Design review of a nanobody against a Hyphomonadaceae PAS domain-containing protein

An aspartate on a helix sits at the centre of this site on a PAS domain-containing protein from Hyphomonadaceae, with a leucine and a glutamine nearby and an acidic, serine-bearing loop alongside. All structures and binding outcomes here come from prediction, and none is measured.

Target sequence: MKSQADVVRLIDAQNEIVDYWLQIRGMQAAPTRSDIDPGALRAHLGSLSILELDSSGEQATFRLVGTQLRHLIGADMRGRNIDELPASLAALWRTGLDLGAQSTGPQKGIAELADSYHAWLRLPLRADPAESSPSLMLCHDIIRRKKPRASRPLFCLNPLTGRAAAA

Starting nanobody: DVQLVESGGGVVQPGGSLRLSCVASGYTLSSFNMGWYRQAPGKEREKVAHINFNGNTVYADSAKGRFTISRDESKNTVYLQMNSLRPEDTAAYYCRARPINTATSYWGQGTLVTVSS

In silico complex, binder last:
Amino acid sequence: MKSQADVVRLIDAQNEIVDYWLQIRGMQAAPTRSDIDPGALRAHLGSLSILELDSSGEQATFRLVGTQLRHLIGADMRGRNIDELPASLAALWRTGLDLGAQSTGPQKGIAELADSYHAWLRLPLRADPAESSPSLMLCHDIIRRKKPRASRPLFCLNPLTGRAAAA
Amino acid sequence: DVQLVESGGGVVQPGGSLRLSCVASGYTLSSFNMGWYRQAPGKEREKVAHINFNGNTVYADSAKGRFTISRDESKNTVYLQMNSLRPEDTAAYYCRARPINTATSYWGQGTLVTVSS
């Protein structure tokens, strides 16, 4: 069972972040960005990002990008739209985003890619206490490479960077 | 396989109106975010209007107050009503469909709008 323990660890990470988000929002529909204590999420900071969405959800702009995600992207995307990324990277952030933008609660999942698992989490945030409809999204994204089994390609693309890697 | 066919473009005088239509086939509109884009000669393609799967709309500043995006799920069609047209609205207009939760986009072939006296 190559992936069961890995999947459990991905779900546990998601649940830890969701539990924190639920704690800090209290009775509100969503917390504000300023309610987030980075120290409380220290183990996850490198895989966190914040998107600002327009009312349709079509414009999604990075406002914060964790260090692991910056290394995977290979560029500083702060202030830039996710659609400026290579298509394979943009697809990662779009996973669950439209439904997350229309929800008052957590949206999460584990997506199976060709050579990786993608654990994604979308959590609404308010930009300030006066917002009734959240305009920000706290995102958590982990890519875990599948273990090779019978045969491997001569190379494979890293989904987050779009670069070829030796298999 | 999603296919989009635009129609309704043409030549109109400044101050006139046109209604563009985008008929989708292969899938229903309720699972898509839809938009209208335009490209004038020598310029980059730009968003004009967008309507998401829930019916929320957004307009470019140049379109606000003059253009209206809408959809009719029974006809699998998205519309762009363009009023008070100006010469700077002259462009090829394209319909875009993006399935929810994806980055994939489907584009129509475009319909030409010319605003001239």
């Amino acid at each position: 069972m190559k992936s069961q323990a890995d999947v459990v660890r991905l779900i546990d990470a998601q649940n830890e972040i969701v539990d924190y988000w639920l704690q800090i929002r209290g009775m509100q529909a969503a917390p504000t960005r300023s309610d987030i204590d980075p120290g409380a999420l220290r183990a996850h900071l490198g895989s966190l990002s914040i998107l600002e969405l327009d009312s349709s959800g079509e414009q999604a702009t990075f406002r914060l990008v964790g260090t692991q995600l910056r290394h995977l992207i290979g560029a500083d995307m702060r202030g830039r739209n996710i659609d400026e990324l290579p298509a394979s990277l943009a697809a990662l952030w779009r996973t669950g985003l439209d439904l997350g933008a229309q929800s008052t609660g957590p949206q999460k999942g584990i997506a199976e890619l060709a050579d990786s698992y993608h654990a994604w989490l979308r959590l609404p945030l308010r930009a300030d206490p006066a917002e009734s409809s959240p305009s920000l999204m706290l995102c958590h994204d982990i890519i875990r490479r599948k273990k090779p089994r019978a045969s491997r390609p001569l190379f494979c693309l890293n989904p987050l960077t779009g670069r070829a890697a030796a298999a | 396989d999603v296919q989009l066919v635009e129609s309704g473009g043409g030549v109109v005088q400044p101050g006139g109106s046109l209604r563009l239509s985008c008929v989708a086939s292969g899938y229903t509109l309720s699972s898509f975010n839809m938009g209208w884009y335009r490209q004038a000669p020598g310029k980059e393609r730009e968003k004009v209007a967008h309507i998401n799967f829930n019916g929320n709309t957004v307009y470019a500043d140049s379109a606000k107050g003059r253009f209206t995006i809408s959809r009719d799920e029974s006809k699998n069609t998205v519309y762009l009503q363009m009023n008070s047209l100006r010469p700077e609205d002259t462009a090829a207009y394209y319909c875009r469909a993006r399935p929810i939760n994806t980055a994939t986009s489907y584009w129509g072939q475009g319909t030409l709008v010319t605003v001239s006296s």

Numbering runs sequentially along each chain and follows no antibody scheme. Residues belong to the binder unless marked as the target's.

At the start, Asn33 in CDR1 hydrogen bonds to that aspartate, target Asp98, while CDR2 spans the loop and helix. CDR3 brings Arg96 and Arg98 to the acidic side chains and Asn101 to the helix backbone. Each mutant is made from the parent sequence, meaning the best design so far, which changes only when a mutant improves on it.

Under p.Thr28Ser/p.Asn52Phe/p.Pro99Ile, interaction with the target is predicted to be favoured. In CDR2, Asn52 hydrogen bonds to the backbone of target Ser56. Phenylalanine gives up that bond but lies against both target Ser56 and Gln102, bridging loop and helix. Arg98 gains a bond to the backbone of target Gly57, while Val58 loses packing against the loop. Neither Ser28 nor Ile99 makes lasting contact, so the ring is a plausible but unisolated cause. All three mutations are carried forward.

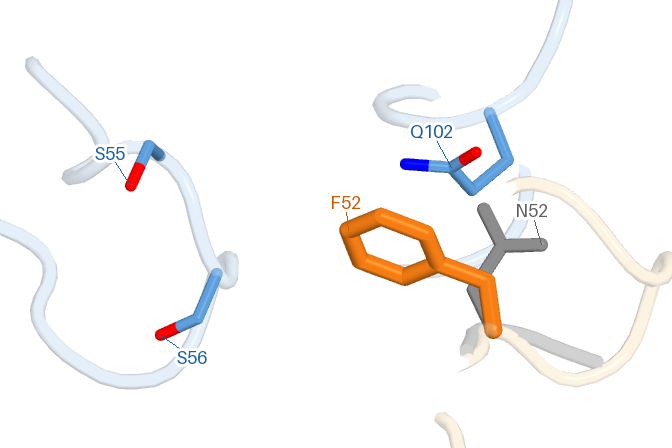
The p.Asn52Phe site near target Ser55, Ser56 and Gln102, with the old binder overlaid on the new pose, the old side chain gray, the new one orange and target residues blue. Each close-up shows one of several predicted models, with close polar atoms joined by dashes; only those that persist from model to model count as bonds in the text.

Predicted affinity following p.Asn54Asp/p.Asn56Ile/p.Arg98Val turns out far lower, with no reliable placement on the target. Asn54 and Asn56 in CDR2 both hydrogen bond to target Gln102, and Arg98 forms salt bridges with target Glu58 and Asp98. Removing a cation while adding an acid probably suits this acidic site poorly.

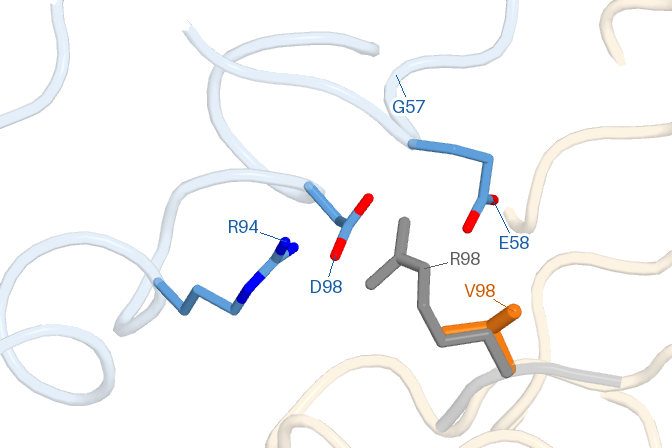
The p.Arg98Val site, overlaid on the parent pose near target Glu58 and Asp98.

Applied to this binder, p.Phe52Glu/p.Asn101Phe/p.Thr102Glu yields a much looser predicted binder without a settled pose. Asn101 hydrogen bonds to the backbone of target Leu97, Asp98 and Leu99, which a phenyl ring cannot do. The glutamates replace the Phe52 ring and a marginal Thr102 contact, and may be repelled by the target's acids.

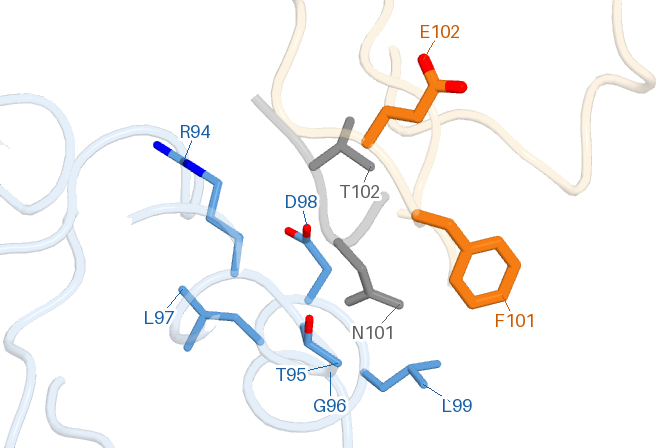
The p.Asn101Phe/p.Thr102Glu sites, overlaid on the parent pose along target Arg94 to Leu99.

With p.Phe52Pro/p.Phe53Tyr/p.Asn56Trp, interaction is expected to be strongly disfavoured, and no dependable complex emerges. In the parent sequence, Phe53 rests against target Asp98, Leu99 and Gln102. Tyrosine adds a hydroxyl there, proline may distort CDR2, and tryptophan replaces a small hydrogen-bonding amide. Their effects cannot be separated.

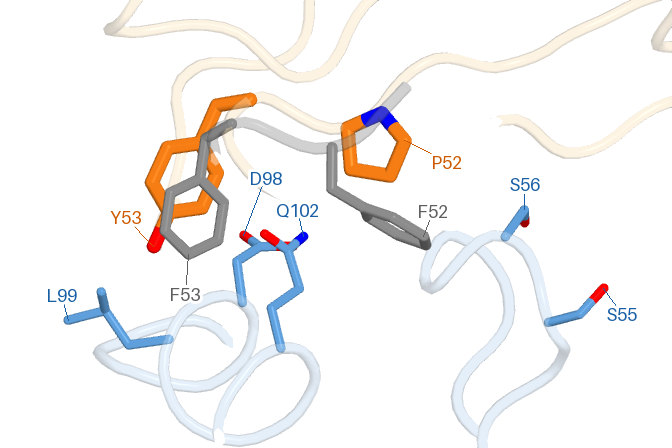
The p.Phe52Pro/p.Phe53Tyr sites with target Ser56, Asp98, Leu99 and Gln102.

Computed affinity following p.Ser28Thr/p.Val58Ile/p.Ile100Val turns out essentially unchanged. The longer Ile58 packs more fully against target Ser55, while the shorter Val100 only grazes target Asp98, and Arg98 loses its bond to target Gly57. Position 28 still has no stable contact. Small gains and losses may cancel, and the parent sequence stays.

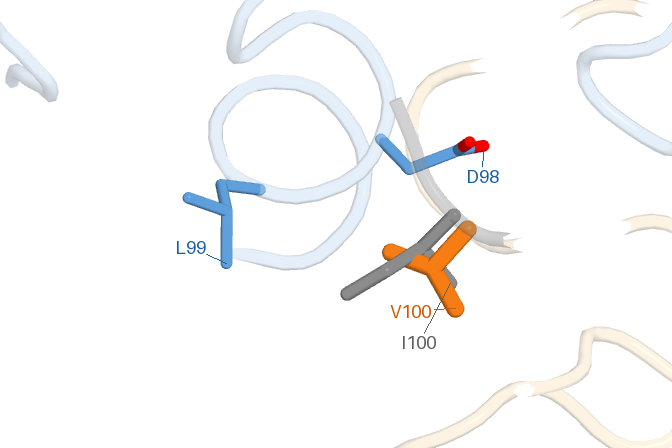
The p.Ile100Val site with target Asp98 and Leu99.

The combination p.Arg98Asn/p.Ile100Leu/p.Ala103Met yields a far looser binder in the model, with no convincing pose. Asparagine is neutral and cannot reproduce the Arg98 salt bridges. That is the likeliest problem, although the other mutations alter CDR3 side chains beside target Asp98 and Arg94.

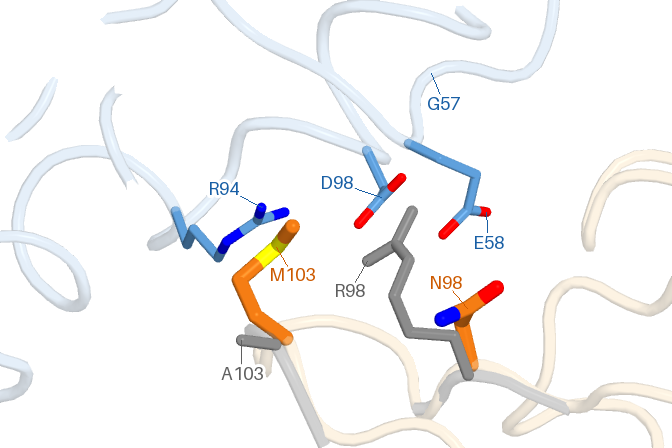
The p.Arg98Asn/p.Ala103Met sites, overlaid on the parent pose near target Glu58, Arg94 and Asp98.

Under p.Phe53Met/p.Arg98Leu/p.Ala103Leu, interaction is predicted to be heavily disfavoured, and the binder's position becomes uncertain. This mutant removes both the ring against target Leu99 and the charge between target Glu58 and Asp98, while adding bulk near target Arg94. Any of these could contribute.

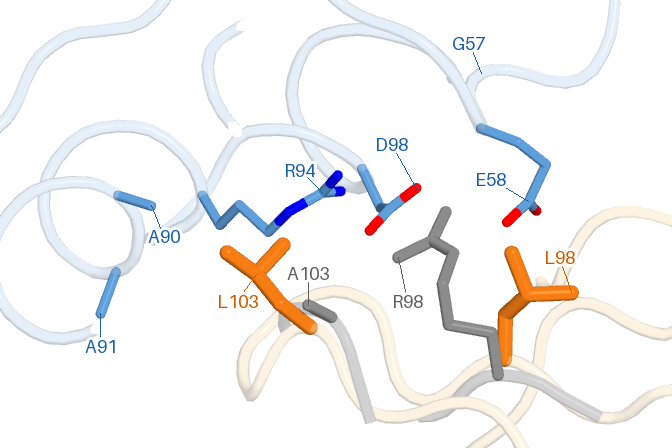
The p.Arg98Leu/p.Ala103Leu sites, overlaid on the parent pose near target Glu58, Ala90, Arg94 and Asp98.

Modelled affinity following p.Phe53Leu turns out far lower. This mutation alone leaves no trustworthy pose. Leucine is still hydrophobic, so the surface formed by target Asp98, Leu99 and Gln102 seems to need the broad, flat shape of phenylalanine.

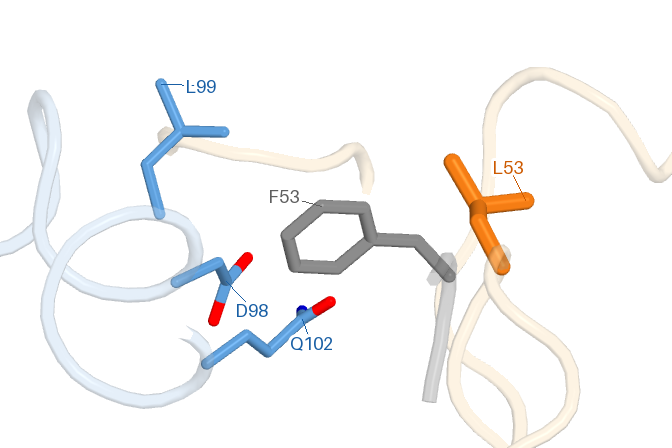
The p.Phe53Leu site with target Asp98, Leu99 and Gln102.

Introducing p.Val58Arg/p.Arg96Asp/p.Ile100Thr yields a much looser predicted binder that cannot be placed reliably. Arg96 pairs with target Glu58, so aspartate probably turns attraction into repulsion. Threonine also reduces the nonpolar surface available to target Asp98, and the new arginine, at a position beside target Ser55, does not rescue the combination.

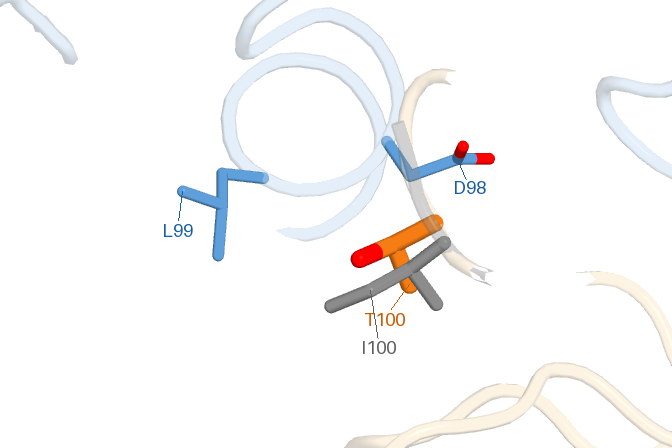
The p.Ile100Thr site, overlaid on the parent pose near target Asp98 and Leu99.

With p.Arg96Val/p.Arg98Leu/p.Asn101Lys, interaction is expected to be sharply disfavoured, with no clear binding mode. Both arginines that pair with target Glu58 are gone. Lysine returns a positive charge, but at a position where a short amide bonds to the target backbone, so it is unlikely to fill either role.

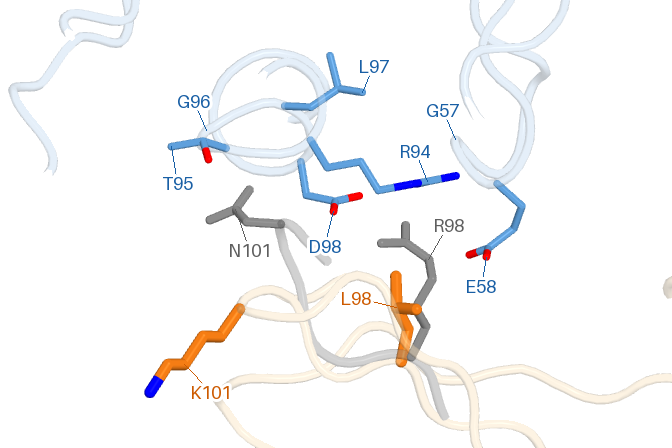
The p.Arg98Leu/p.Asn101Lys sites, overlaid on the parent pose near target Glu58, Leu97 and Asp98.

Predicted affinity following p.Leu29Ile/p.Asn54Thr/p.Ser105Ala turns out higher. Asn54 bonds to the backbone of target Gln102, whereas threonine bonds to its side chain and keeps the packing. His50 gains a bond to the backbone of target Ser56 and Val58 settles against that serine, although Arg98 loses its bond to target Gly57. Positions 29 and 105 have no persistent contact before or after. A better-seated CDR2 may explain the gain, but no mutation is tested alone. All three join the parent sequence.

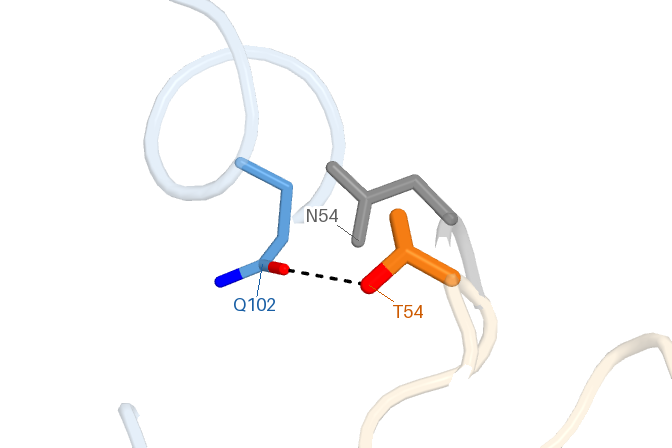
The p.Asn54Thr site with target Gln102.

Applied to this binder, p.Asn33Asp/p.Phe53Val/p.Ile100Tyr yields far looser computed binding and no credible pose. Aspartate puts a negative charge where Asn33 bonds to target Asp98, and tyrosine may crowd the same residue. Losing the Phe53 ring could be enough by itself, given the leucine result.

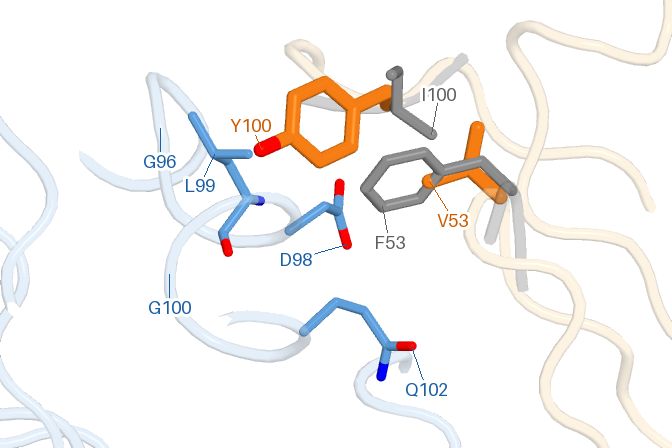
The p.Phe53Val/p.Ile100Tyr sites, overlaid on the parent pose near target Asp98, Leu99 and Gln102.

Under p.Phe52Trp, interaction is predicted to be favoured. Tryptophan keeps the contacts with target Ser56 and Gln102, extends to target Gly57, Asp98 and Ala101, and hydrogen bonds to the backbone of target Ser55. The indole appears to fill the space between loop and helix better while supplying a donor that phenylalanine lacks. Val58 shifts from target Ser56 to Ser55, and Ile100 eases off target Asp98. The mutation is carried forward.

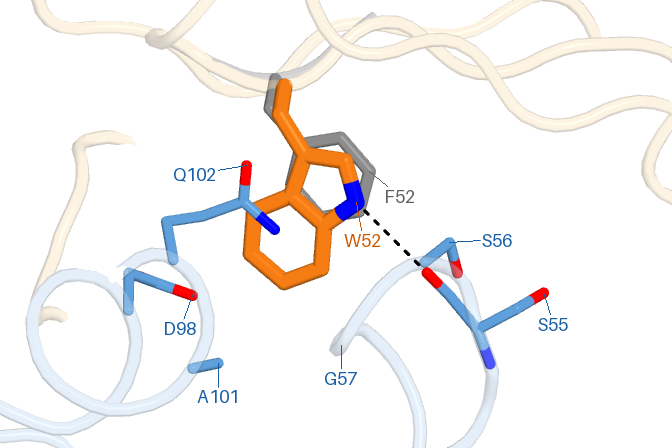
The p.Phe52Trp site with target Ser55, Ser56, Gly57, Asp98, Ala101 and Gln102.

Expected affinity following p.Trp52His/p.Asn56Gln/p.Ala103Asp turns out much lower, and the complex is poorly defined. Histidine probably cannot cover the surface that the indole does. Glutamine also lengthens a side chain that bonds to target Gln102, and aspartate adds charge near target Arg94, so the cause remains open.

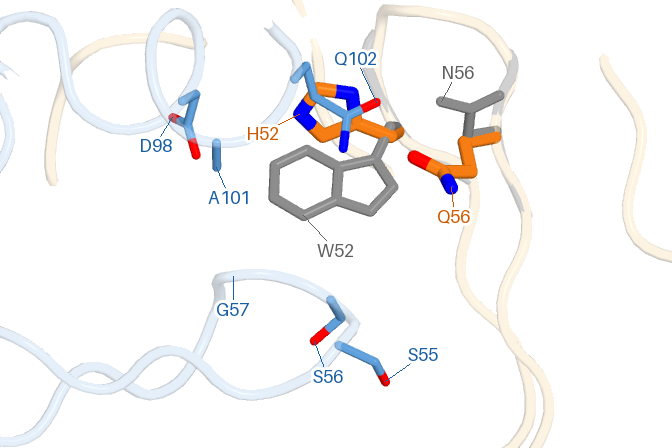
The p.Trp52His/p.Asn56Gln sites, overlaid on the parent pose near target Ser55, Ser56, Asp98 and Gln102.

On its own, p.Phe53Met yields a far looser predicted binder with no secure pose. Even a flexible hydrophobic chain fails to replace the ring against target Asp98, Leu99 and Gln102, which supports the inference that shape matters here.

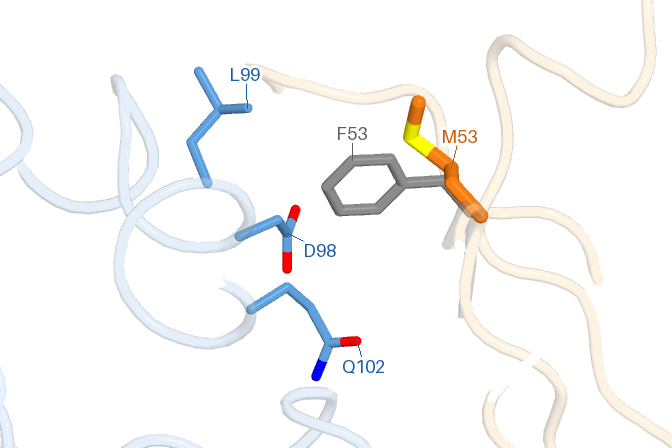
The p.Phe53Met site, overlaid on the parent pose near target Asp98, Leu99 and Gln102.

With p.Ala103Trp, interaction is modelled as disfavoured. Alanine at this CDR3 position only brushes target Arg94. Tryptophan lies against target Ile82, Ala90 and Arg94 and bonds to the backbone of target Ala90. These added contacts do not explain the decline, and alanine stays.

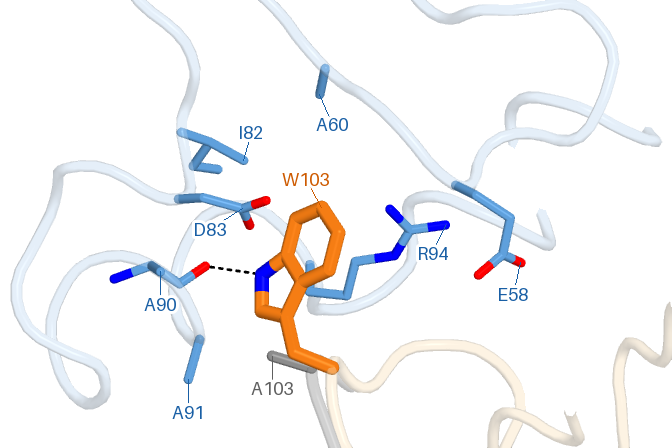
The p.Ala103Trp site with target Ile82, Ala90 and Arg94.

Computed affinity following p.Asn101Asp turns out far lower, leaving no reliable pose. Asn101 nestles against target Gly96 and Leu99 and bonds to the backbone from target Leu97 to Leu99. Aspartate has almost the same shape, so the loss probably reflects the missing amide donor, a negative charge close to target Asp98, or both.

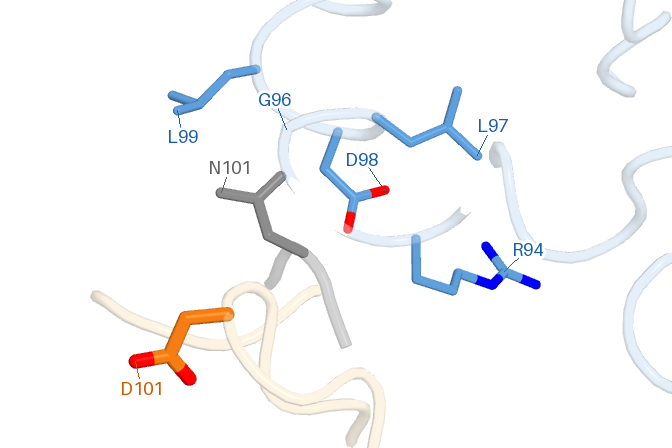
The p.Asn101Asp site, overlaid on the parent pose along target Gly96 to Leu99.

The combination p.Arg98Tyr/p.Ile100Leu/p.Asn101Leu yields a much looser predicted binder whose placement is unresolved. Ile100 makes little contact in this parent sequence, so the likelier causes are the loss of the Arg98 salt bridges and of the Asn101 amide.

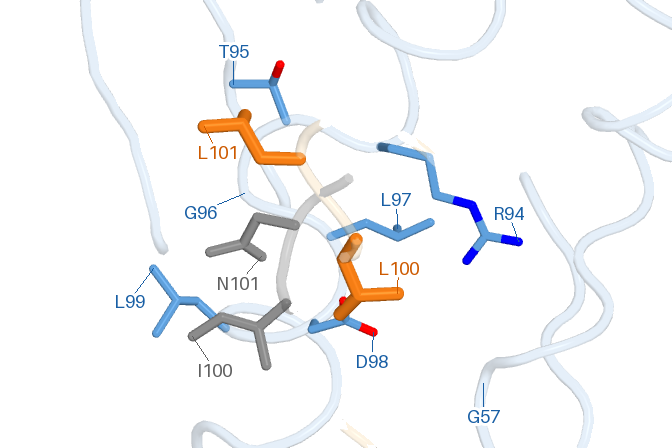
The p.Ile100Leu/p.Asn101Leu sites, overlaid on the parent pose along target Arg94 to Leu99.

The best design overall carries p.Thr28Ser/p.Leu29Ile/p.Asn52Trp/p.Asn54Thr/p.Pro99Ile/p.Ser105Ala. It is predicted to bind far better than the starting nanobody, through a confidently modelled interface.

Final sequence: DVQLVESGGGVVQPGGSLRLSCVASGYSISSFNMGWYRQAPGKEREKVAHIWFTGNTVYADSAKGRFTISRDESKNTVYLQMNSLRPEDTAAYYCRARIINTATAYWGQGTLVTVSS

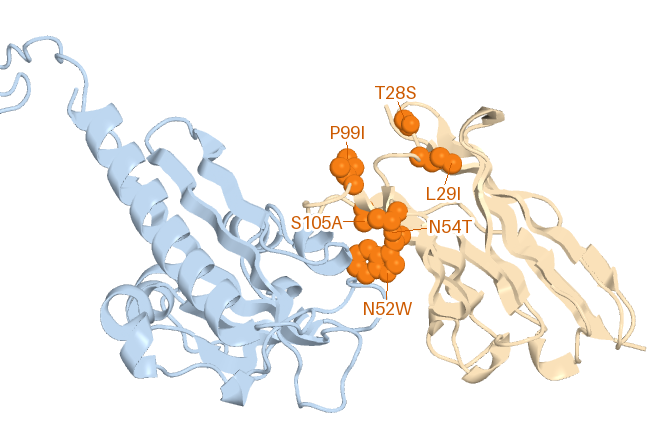
The whole final complex, with the target pale blue, the binder pale orange and side chains that differ from the start as orange spheres.

The predictions favour a binder that holds the target's loop and helix together with aromatic side chains in CDR2. Trp52 spans the two and bonds to the loop backbone, while Phe53 lies on the helix, where neither leucine nor methionine substitutes. In CDR3, they favour the neutral amide of Asn101 against the helix backbone. Single mutations support all three preferences.

Evidence from combined mutations also favours keeping Arg96 opposite target Glu58 and Arg98 between target Glu58 and Asp98. Small polar side chains complete the modelled interface, with Asn33 at target Asp98 and Thr54 and Asn56 at target Gln102. Framework Lys47 pairs with target Asp54 and His50 bonds to target Ser56, though neither is varied. The predictions argue against removing the CDR3 arginines, adding acids near this acidic site, replacing the CDR2 rings with smaller side chains, or placing tryptophan at position 103 for the sake of extra contact.